Student: How does a binder hold on to a small hydrophobic patch bordered by acidic side chains? It has to cover nonpolar surface while accommodating carboxylates that prefer water. That is the problem at this site on flavodoxin from Actinomycetes.

The target sequence: MASYTLLLVHHTPSPGVESLREAMVEALGQEGLEDISVNCVPALGATASHVLEADAICLLTPANIGYMAGALKHFFDQIYYPCLDATKSVPYGVVVHGNDDTTGAVKSIEKIAGALQWKQSQPAVEIIGDVGASEREQAGDAAAGVAASLLI

The starting design, an 80-residue minibinder: QDDDDDDETEEILKSKKKYFQLLKIIAKALAQQLKVDGGGGDEEAKREAEELEKLIDALEELIEILEELEEEEEEAKKKQ

Co-folded model of the target and the binder:
């Protein structure tokens, strides 16, 4: 039986962002999404092959002084040219966590994803401050929404 | 054959339930983002989130109906 692969590329240097990653993986296992296979890979270890095999992509990063984490930028640097013409219209979602300002991280991600011609499947989720149940639900819903859009 | 007809009915029920489950997941994700925007004073986002919550409630009711129909199909098969 064929299944879809969702690639979750993450940089989780803090317990808060790691908690968001856990919530995203949990949400991707919910009833209705049984046909989604989750490939969860740290940004520093994610490769063009992971992207080329994926049917959808979720990105998770802290906002570091208004920009995406360097680990995620490294991922984009590694995969940009190998994937540029091969991944048009791939649906993606973004979750960013910061202490006060996440807009620069979102804008920088959306610029590169736009150049790759990826399709933003869900609004970018920006989480500021402490990570509790509500924030975990926001991240989980974003990931699940990307996954569900593949199956519709 | 009777077995083929029962399998087709079960498949239709499961397919429709899954479709509504997927729509609910998508609506929930959108409603969450709109609630965050509405908390910042965006009254249109607040209104749109309320409409999506009504849709989510309706989808939950439809899923429940389909689950009841699945239970009735299982009960009917046991009585054969």
């Amino acid at each position: 039986m064929a299944s879809y692969t969702l690639l979750l590329v993450h940089h989780t240097p803090s317990p808060g962002v790691e908690s968001l990653r856990e919530a995203m993986v949990e949400a991707l296992g919910q009833e209705g999404l049984e046909d989604i296979s989750v490939n969860c890979v740290p940004a520093l270890g994610a490769t063009a092959s992971h992207v080329l095999e994926a049917d959808a992509i979720c990105l998770l990063t802290p906002a570091n002084i208004g920009y995406m984490a360097g680990a995620l930028k490294h991922f984009f640097d590694q995969i940009y040219y190998p994937c540029l013409d091969a991944t048009k219209s791939v649906p993606y979602g973004v979750v960013v966590h910061g202490n006060d300002d996440t807009t620069g991280a979102v804008k920088s991600i959306e610029k590169i994803a736009g150049a790759l011609q990826w399709k933003q499947s869900q609004p970018a989720v920006e989480i500021i401050g402490d990570v509790g149940a509500s924030e975990r639900e926001q991240a989980g819903d974003a990931a699940a929404g990307v996954a569900a859009s593949l199956l519709i | 054959q009777d077995d083929d007809d029962d399998d087709e009915t079960e498949e239709i029920l499961k397919s429709k339930k899954k479709y509504f489950q997927l729509l609910k997941i998508i609506a929930k994700a959108l409603a969450q983002q709109l609630k965050v925007d509405g908390g910042g004073g965006d009254e249109e986002a607040k209104r749109e989130a309320e409409e999506l919550e009504k849709l989510i409630d309706a989808l939950e009711e439809l899923i429940e109906i389909l689950e009841e129909l699945e239970e009735e199909e299982e009960e009917a098969k046991k009585k054969q």

Tutor: The binder lays its first helix across the site. All the structures and effects here are computed predictions about the interface, not measurements. Each variant is compared with the parent, the best design up to that point.

Student: What does Ile26Leu/Leu30Ile/Gln33Arg do?

Tutor: Predicted affinity is about the same, so the parent stays. Binder Leu26 keeps the contact with target Ala148 and also reaches Ser149 and Ile152. Binder Arg33 rests on target Pro123 as the glutamine does, and position 30 has no lasting contact either way. Touching more of the target need not bring a gain.

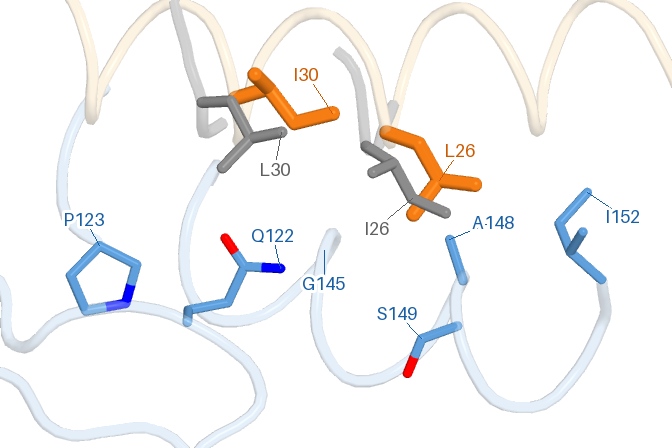
Ile26Leu/Leu30Ile, with old side chains in gray, new ones in orange, and target residues including Pro123, Ala148 and Ile152 in blue. Each close-up shows one of several predicted models, with close polar atoms joined by dashes; the text follows the consensus of the predictions, so the two can differ.

Student: And Tyr19Asn/Ile25Arg/Ile26Lys?

Tutor: This variant is predicted to bind far more weakly and cannot be placed reliably on the target. In the parent, Tyr19 touches target Ile152, Ile26 touches target Ala148, and Ile25 nestles among target Gln30, Leu33, Ala144 and Ala148. Polar and charged groups probably suit this largely nonpolar surface poorly, though the three effects cannot be separated.

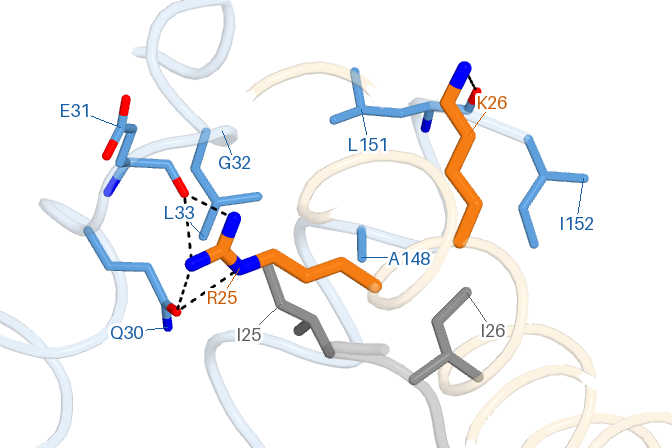
Ile25Arg/Ile26Lys with target Gln30, Leu33, Ala148 and Ile152.

Student: What about Leu30Arg?

Tutor: It leaves predicted binding essentially unchanged. The leucine has no steady partner on the target, and the arginine only grazes target Gln122, which suggests a position at the margin of the interface.

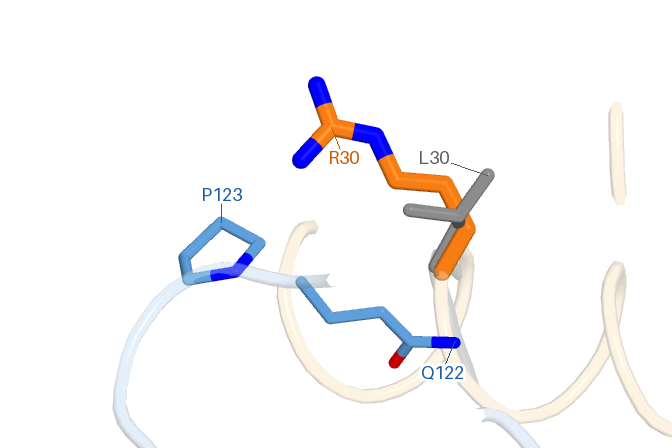
Leu30Arg with target Gln122 and Pro123.

Student: How does Ala29Gln fare?

Tutor: It is predicted to strengthen binding, and it becomes the parent. Binder Ala29 touches only target Asp141. The longer glutamine keeps that contact, lies against target Gly145 and Gln122, and hydrogen-bonds to the latter. Binder Gln21 also gains contact with target Gly32. The amide seems to reach a polar partner that is out of range for a methyl group.

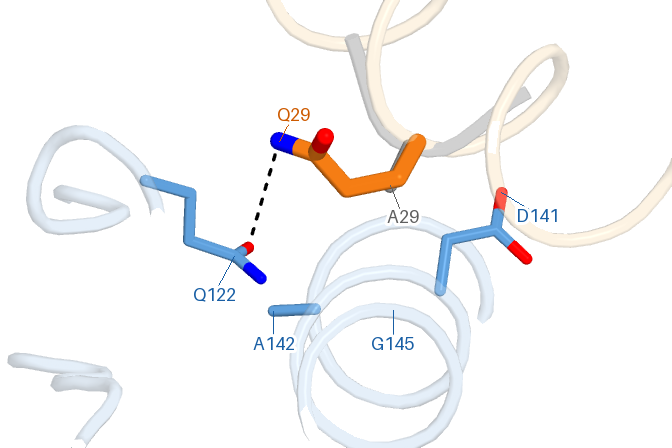
Ala29Gln with target Gln122, Asp141 and Gly145.

Student: What happens with Lys18Val/Leu23Glu?

Tutor: Predicted affinity decreases sharply, and no dependable bound arrangement emerges. Valine cannot make the salt bridge that joins binder Lys18 to target Asp35, while glutamate puts a charge where binder Leu23 meets target Ile152. Either could be costly, and both make the binder more negative beside an acidic site.

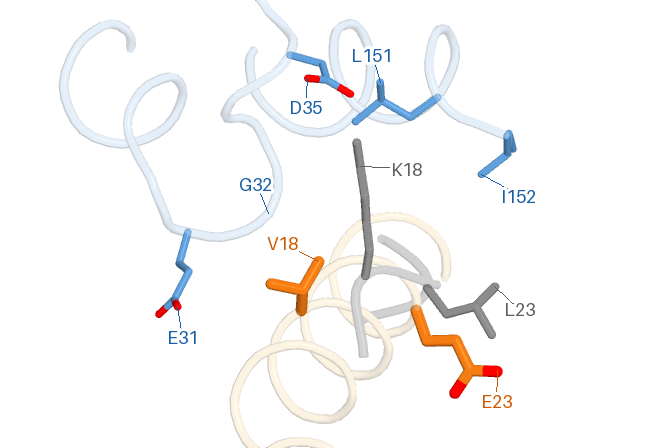
Lys18Val/Leu23Glu with target Asp35, Leu151 and Ile152.

Student: And Gln1Ser/Leu23His/Ala49Ile?

Tutor: The complex is predicted to be about as stable as before, so none is kept. Binder positions 1, in a loop, and 49, in the second helix, make no steady target contact. Binder His23 sits against target Ile152 as the leucine does, and binder Leu22 picks up a contact with that residue as Tyr19 loses one.

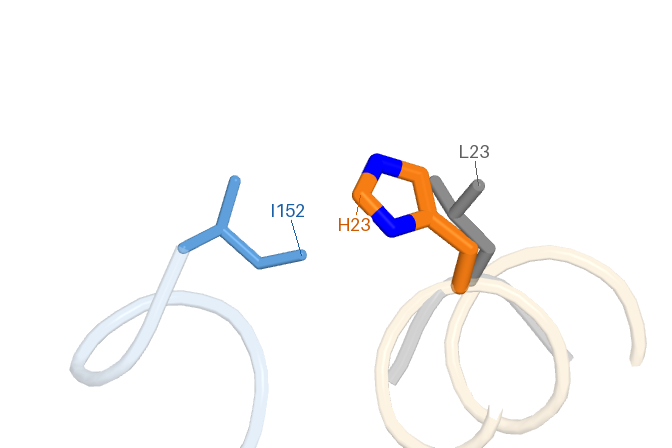
Leu23His with target Ile152.

Student: What does Gln32Glu do?

Tutor: It is predicted to destabilize the complex greatly. Binder Gln32 lies against target Gln138 and Asp141 and hydrogen-bonds to the aspartate. Glutamate has nearly the same shape, but it lacks the amide's hydrogen-bond donor and brings a negative charge close to that carboxylate, so repulsion is a likely cause. Further along the helix, binder Tyr19 and Leu23 also lose contact with target Ile152.

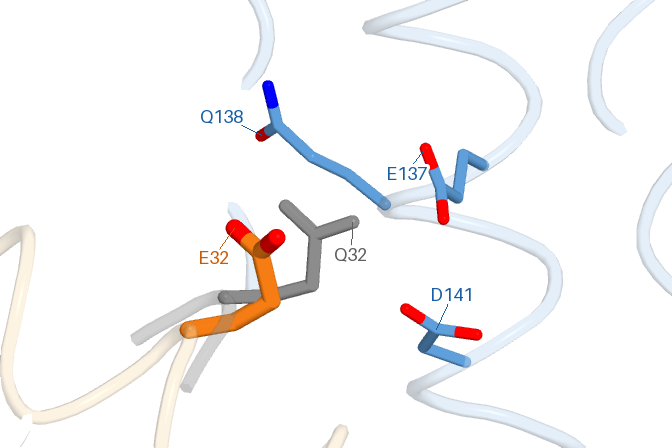
Gln32Glu with target Glu137, Gln138 and Asp141.

Student: How about Gln29Leu/Gln32Tyr?

Tutor: Much weaker binding is predicted, with the binder's placement uncertain. The pair removes the amides that hydrogen-bond to target Gln122 and Asp141. A nonpolar leucine and a bulky ring may fit this polar end of the site badly, but neither is examined alone.

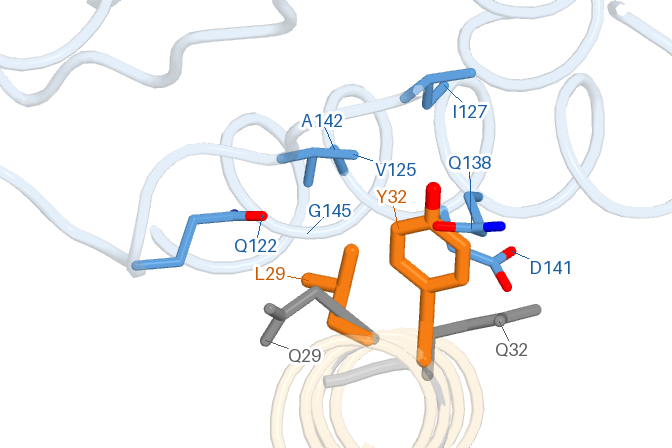
Gln29Leu/Gln32Tyr laid onto the parent's pose, with target Gln122, Gln138 and Asp141.

Student: What comes of Leu22Val/Ala31Leu/Glu64Ala?

Tutor: This variant is predicted to bind more tightly, and all three replacements pass into the new parent. Binder Val22 keeps the leucine's contacts with target Ala148 and Leu151 and adds Gly32 and Ile152. Binder positions 31 and 64 have no steady target contact before or after.

Some contacts disappear, too: binder Leu23 leaves target Ile152, Lys28 loses its salt bridge to target Glu137, and Gln29 its hydrogen bond to target Gln122. Valine may fit the patch better, or removing a negative charge may help, but the contacts do not settle it.

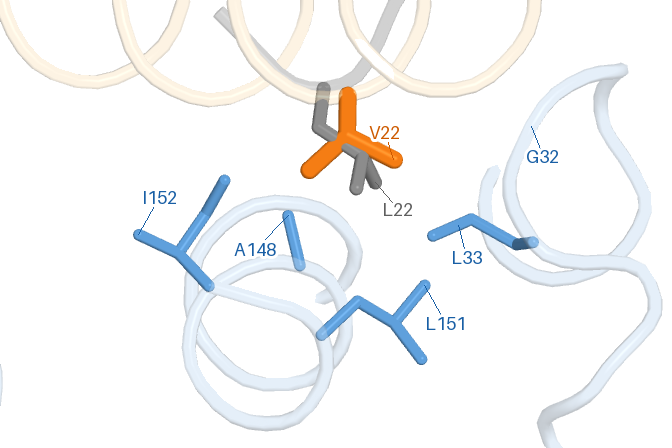
Leu22Val with target Gly32, Ala148, Leu151 and Ile152.

Student: And Gln21Met/Ile25Thr/Gln29Ser?

Tutor: Together they are predicted to weaken binding severely. Binder Met21 still touches target Glu31 but loses the glutamine's hydrogen bonds to that residue and to the backbone of target Gly32. Binder Thr25 retains only target Ala148 from the isoleucine's pocket. Binder Ser29 hydrogen-bonds to target Gln122 but no longer reaches Asp141 or Gly145. In addition, binder Lys28 loses its salt bridge to target Asp141, and Gln32 its contact with target Gln138. The helix appears to loosen along much of its binding face.

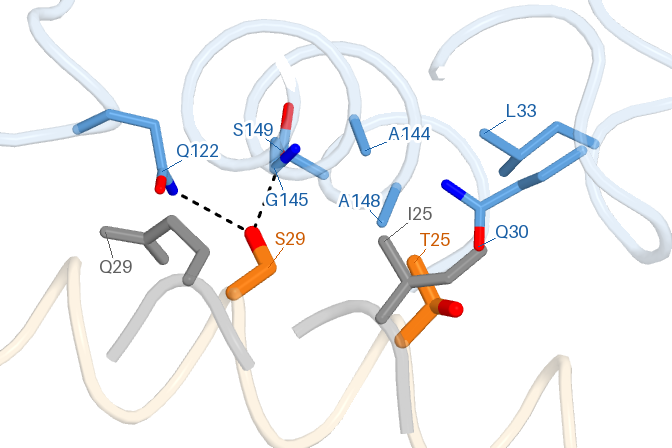
Ile25Thr/Gln29Ser with target Leu33, Gln122, Ala144 and Ala148.

Student: What does Leu23His do by itself?

Tutor: Predicted affinity hardly moves, and the parent stays. Binder Leu23 has no steady target contact in this parent, and histidine just brushes target Ile152, so there seems little to gain or lose.

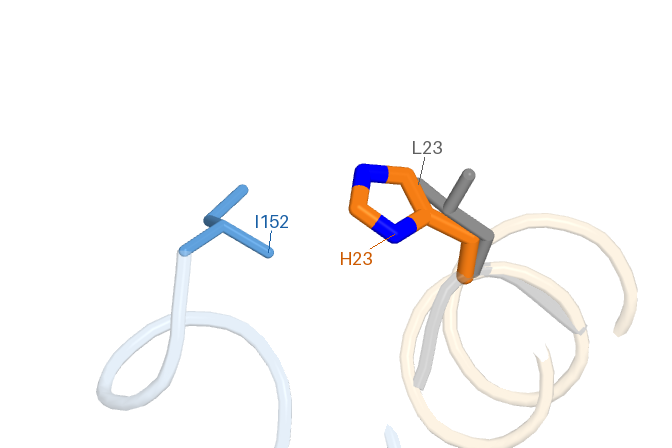
Leu23His beside target Ile152.

Student: How does Ile25Glu/Gln33Val fare?

Tutor: Predicted affinity decreases steeply, and the binder has no trustworthy position on the target. A carboxylate at binder position 25 would have to shed water to sit among target Leu33, Ala144 and Ala148. That is the likelier problem, although valine also replaces the binder glutamine that rests on target Pro123.

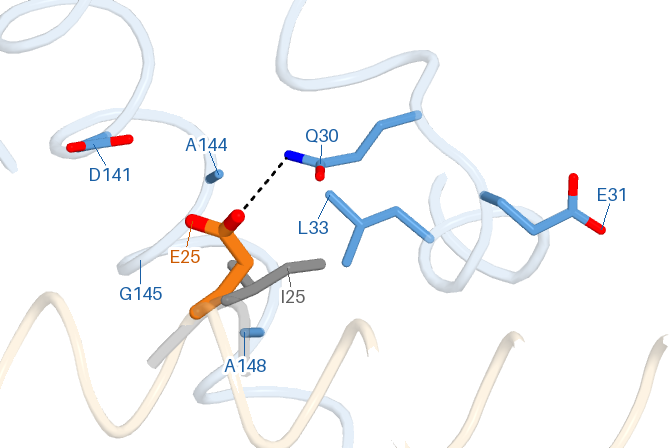
Ile25Glu with target Gln30, Leu33, Ala144 and Ala148.

Student: What about Leu23Ile/Ile26Asn/Gln29His?

Tutor: The set is predicted to destabilize the complex heavily, leaving no reliable model of the new contacts. In the parent, Ile26 covers target Ala148 and Ile152, Gln29 fits against target Gln122, Asp141 and Gly145, and Leu23 has no steady partner. Asparagine may be too polar for the first surface, or histidine the wrong shape for the second.

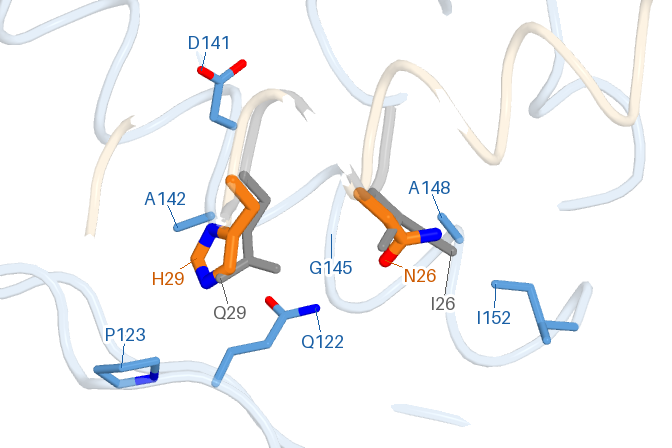
Ile26Asn/Gln29His with target Gln122, Asp141, Ala148 and Ile152.

Student: And Val36Ile?

Tutor: Binding is predicted to stay much as it is. Neither side chain makes lasting contact with the target from this late part of the first helix, so the extra carbon presumably has nothing to cover.

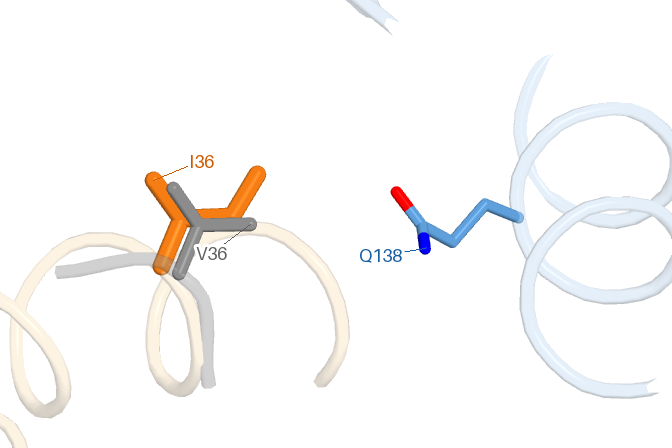
Val36Ile with target Gln138.

Student: What happens with Leu23Ile/Ile25Thr?

Tutor: This pair is predicted to bind much more weakly, with no convincing bound arrangement. Since the parent's Leu23 has no steady contact, suspicion falls on binder Thr25, which is smaller and more polar than the isoleucine that sits among target Gln30, Leu33, Ala144 and Ala148. That fits the earlier variants at position 25, although each carries other replacements too.

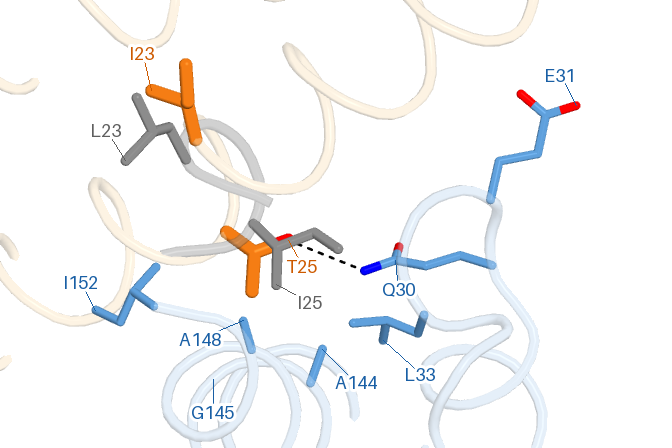
Leu23Ile/Ile25Thr with target Leu33, Ala144, Ala148 and Ile152.

Student: What does Lys18Ile do?

Tutor: It is predicted to weaken binding. The salt bridge to target Asp35 is gone, and isoleucine only skims target Gly32 and Glu34. Binder Gln29 regains its hydrogen bond to target Gln122, but that apparently does not make up for leaving the aspartate without its polar partner.

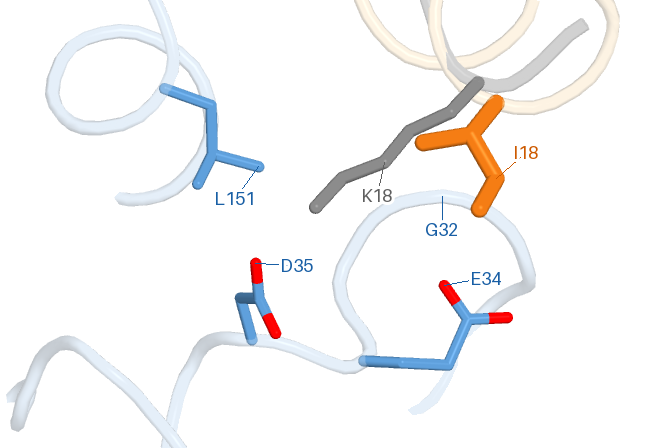
Lys18Ile with target Gly32, Glu34 and Asp35.

Student: And Lys18Gln/Asp37Lys?

Tutor: Predicted affinity increases, and this variant becomes the parent. In place of the salt bridge, binder Gln18 hydrogen-bonds to target Asp35, and it also lies against target Gly32 and bonds to its backbone. The hydrogen bond from binder Gln29 to target Gln122 returns as well. Position 18 thus seems to need hydrogen bonding more than a positive charge. Binder position 37 has no steady contact either way, but reversing its charge could help near an acidic target, so the glutamine cannot take sole credit.

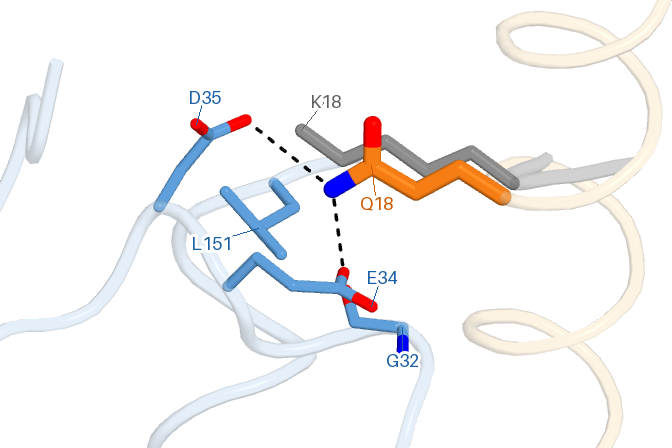
Lys18Gln with target Gly32, Glu34 and Asp35.

Student: How about Gln33Thr?

Tutor: No real change in affinity is predicted, so the glutamine stays. Threonine leans on target Pro123 just as glutamine and arginine do, suggesting that this contact asks little of the side chain.

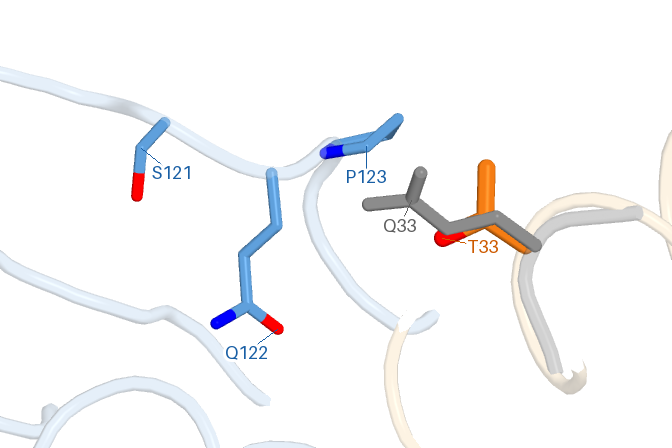
Gln33Thr with target Ser121, Gln122 and Pro123.

Student: What does Gly38Ala do?

Tutor: It is predicted to bind about as tightly as the parent and is not carried forward. Alanine generally favors a helix more than glycine does, but neither holds any contact with the target from here.

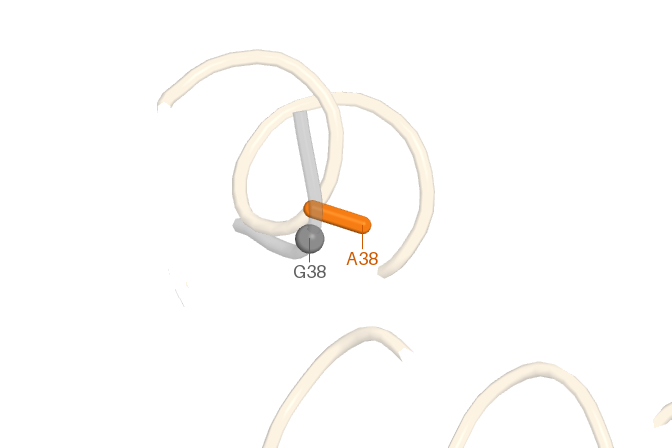
Gly38Ala, with no target residue close enough to be drawn.

Student: Which design is best overall?

Tutor: The one carrying Lys18Gln/Leu22Val/Ala29Gln/Ala31Leu/Asp37Lys/Glu64Ala. It is predicted to bind far more tightly than the starting design, and its interface is modelled with confidence.

Its sequence: QDDDDDDETEEILKSKKQYFQVLKIIAKQLLQQLKVKGGGGDEEAKREAEELEKLIDALEELIAILEELEEEEEEAKKKQ

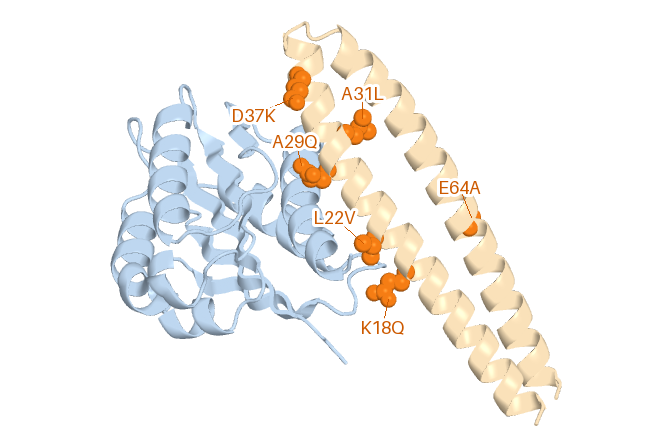
The whole final complex, with the target in pale blue, the binder in pale orange, and side chains that differ from the start as orange spheres.

Student: So what does this target want from a binder?

Tutor: The predictions favor a helix face with a nonpolar center and hydrogen-bonding side chains on either side. At the center, binder Val22, Ile25 and Ile26 cover target Leu33, Ala144, Ala148, Leu151 and Ile152. Aliphatic side chains suit these positions, and leucine also appears acceptable at 26.

On one side, binder Gln18 and Gln21 offer amides to the target loop bearing Glu31, Gly32 and Asp35. On the other, binder Lys28 forms a salt bridge and Gln32 a hydrogen bond with target Asp141, while binder Gln29 reaches target Gln122. That glutamine is the only gain traced to a single replacement. Binder positions 30, 33, 36 and 38 tolerate the replacements tried. Binder Glu67, in the second helix, remains near the like charge of target Glu31, and no variant tests whether that matters.

Above all, the predictions argue against an acid at binder position 32 and a purely hydrophobic side chain at 18. On the evidence of combined replacements, they also disfavor giving up the glutamine at 29, or placing polar or charged groups at 25 and 26.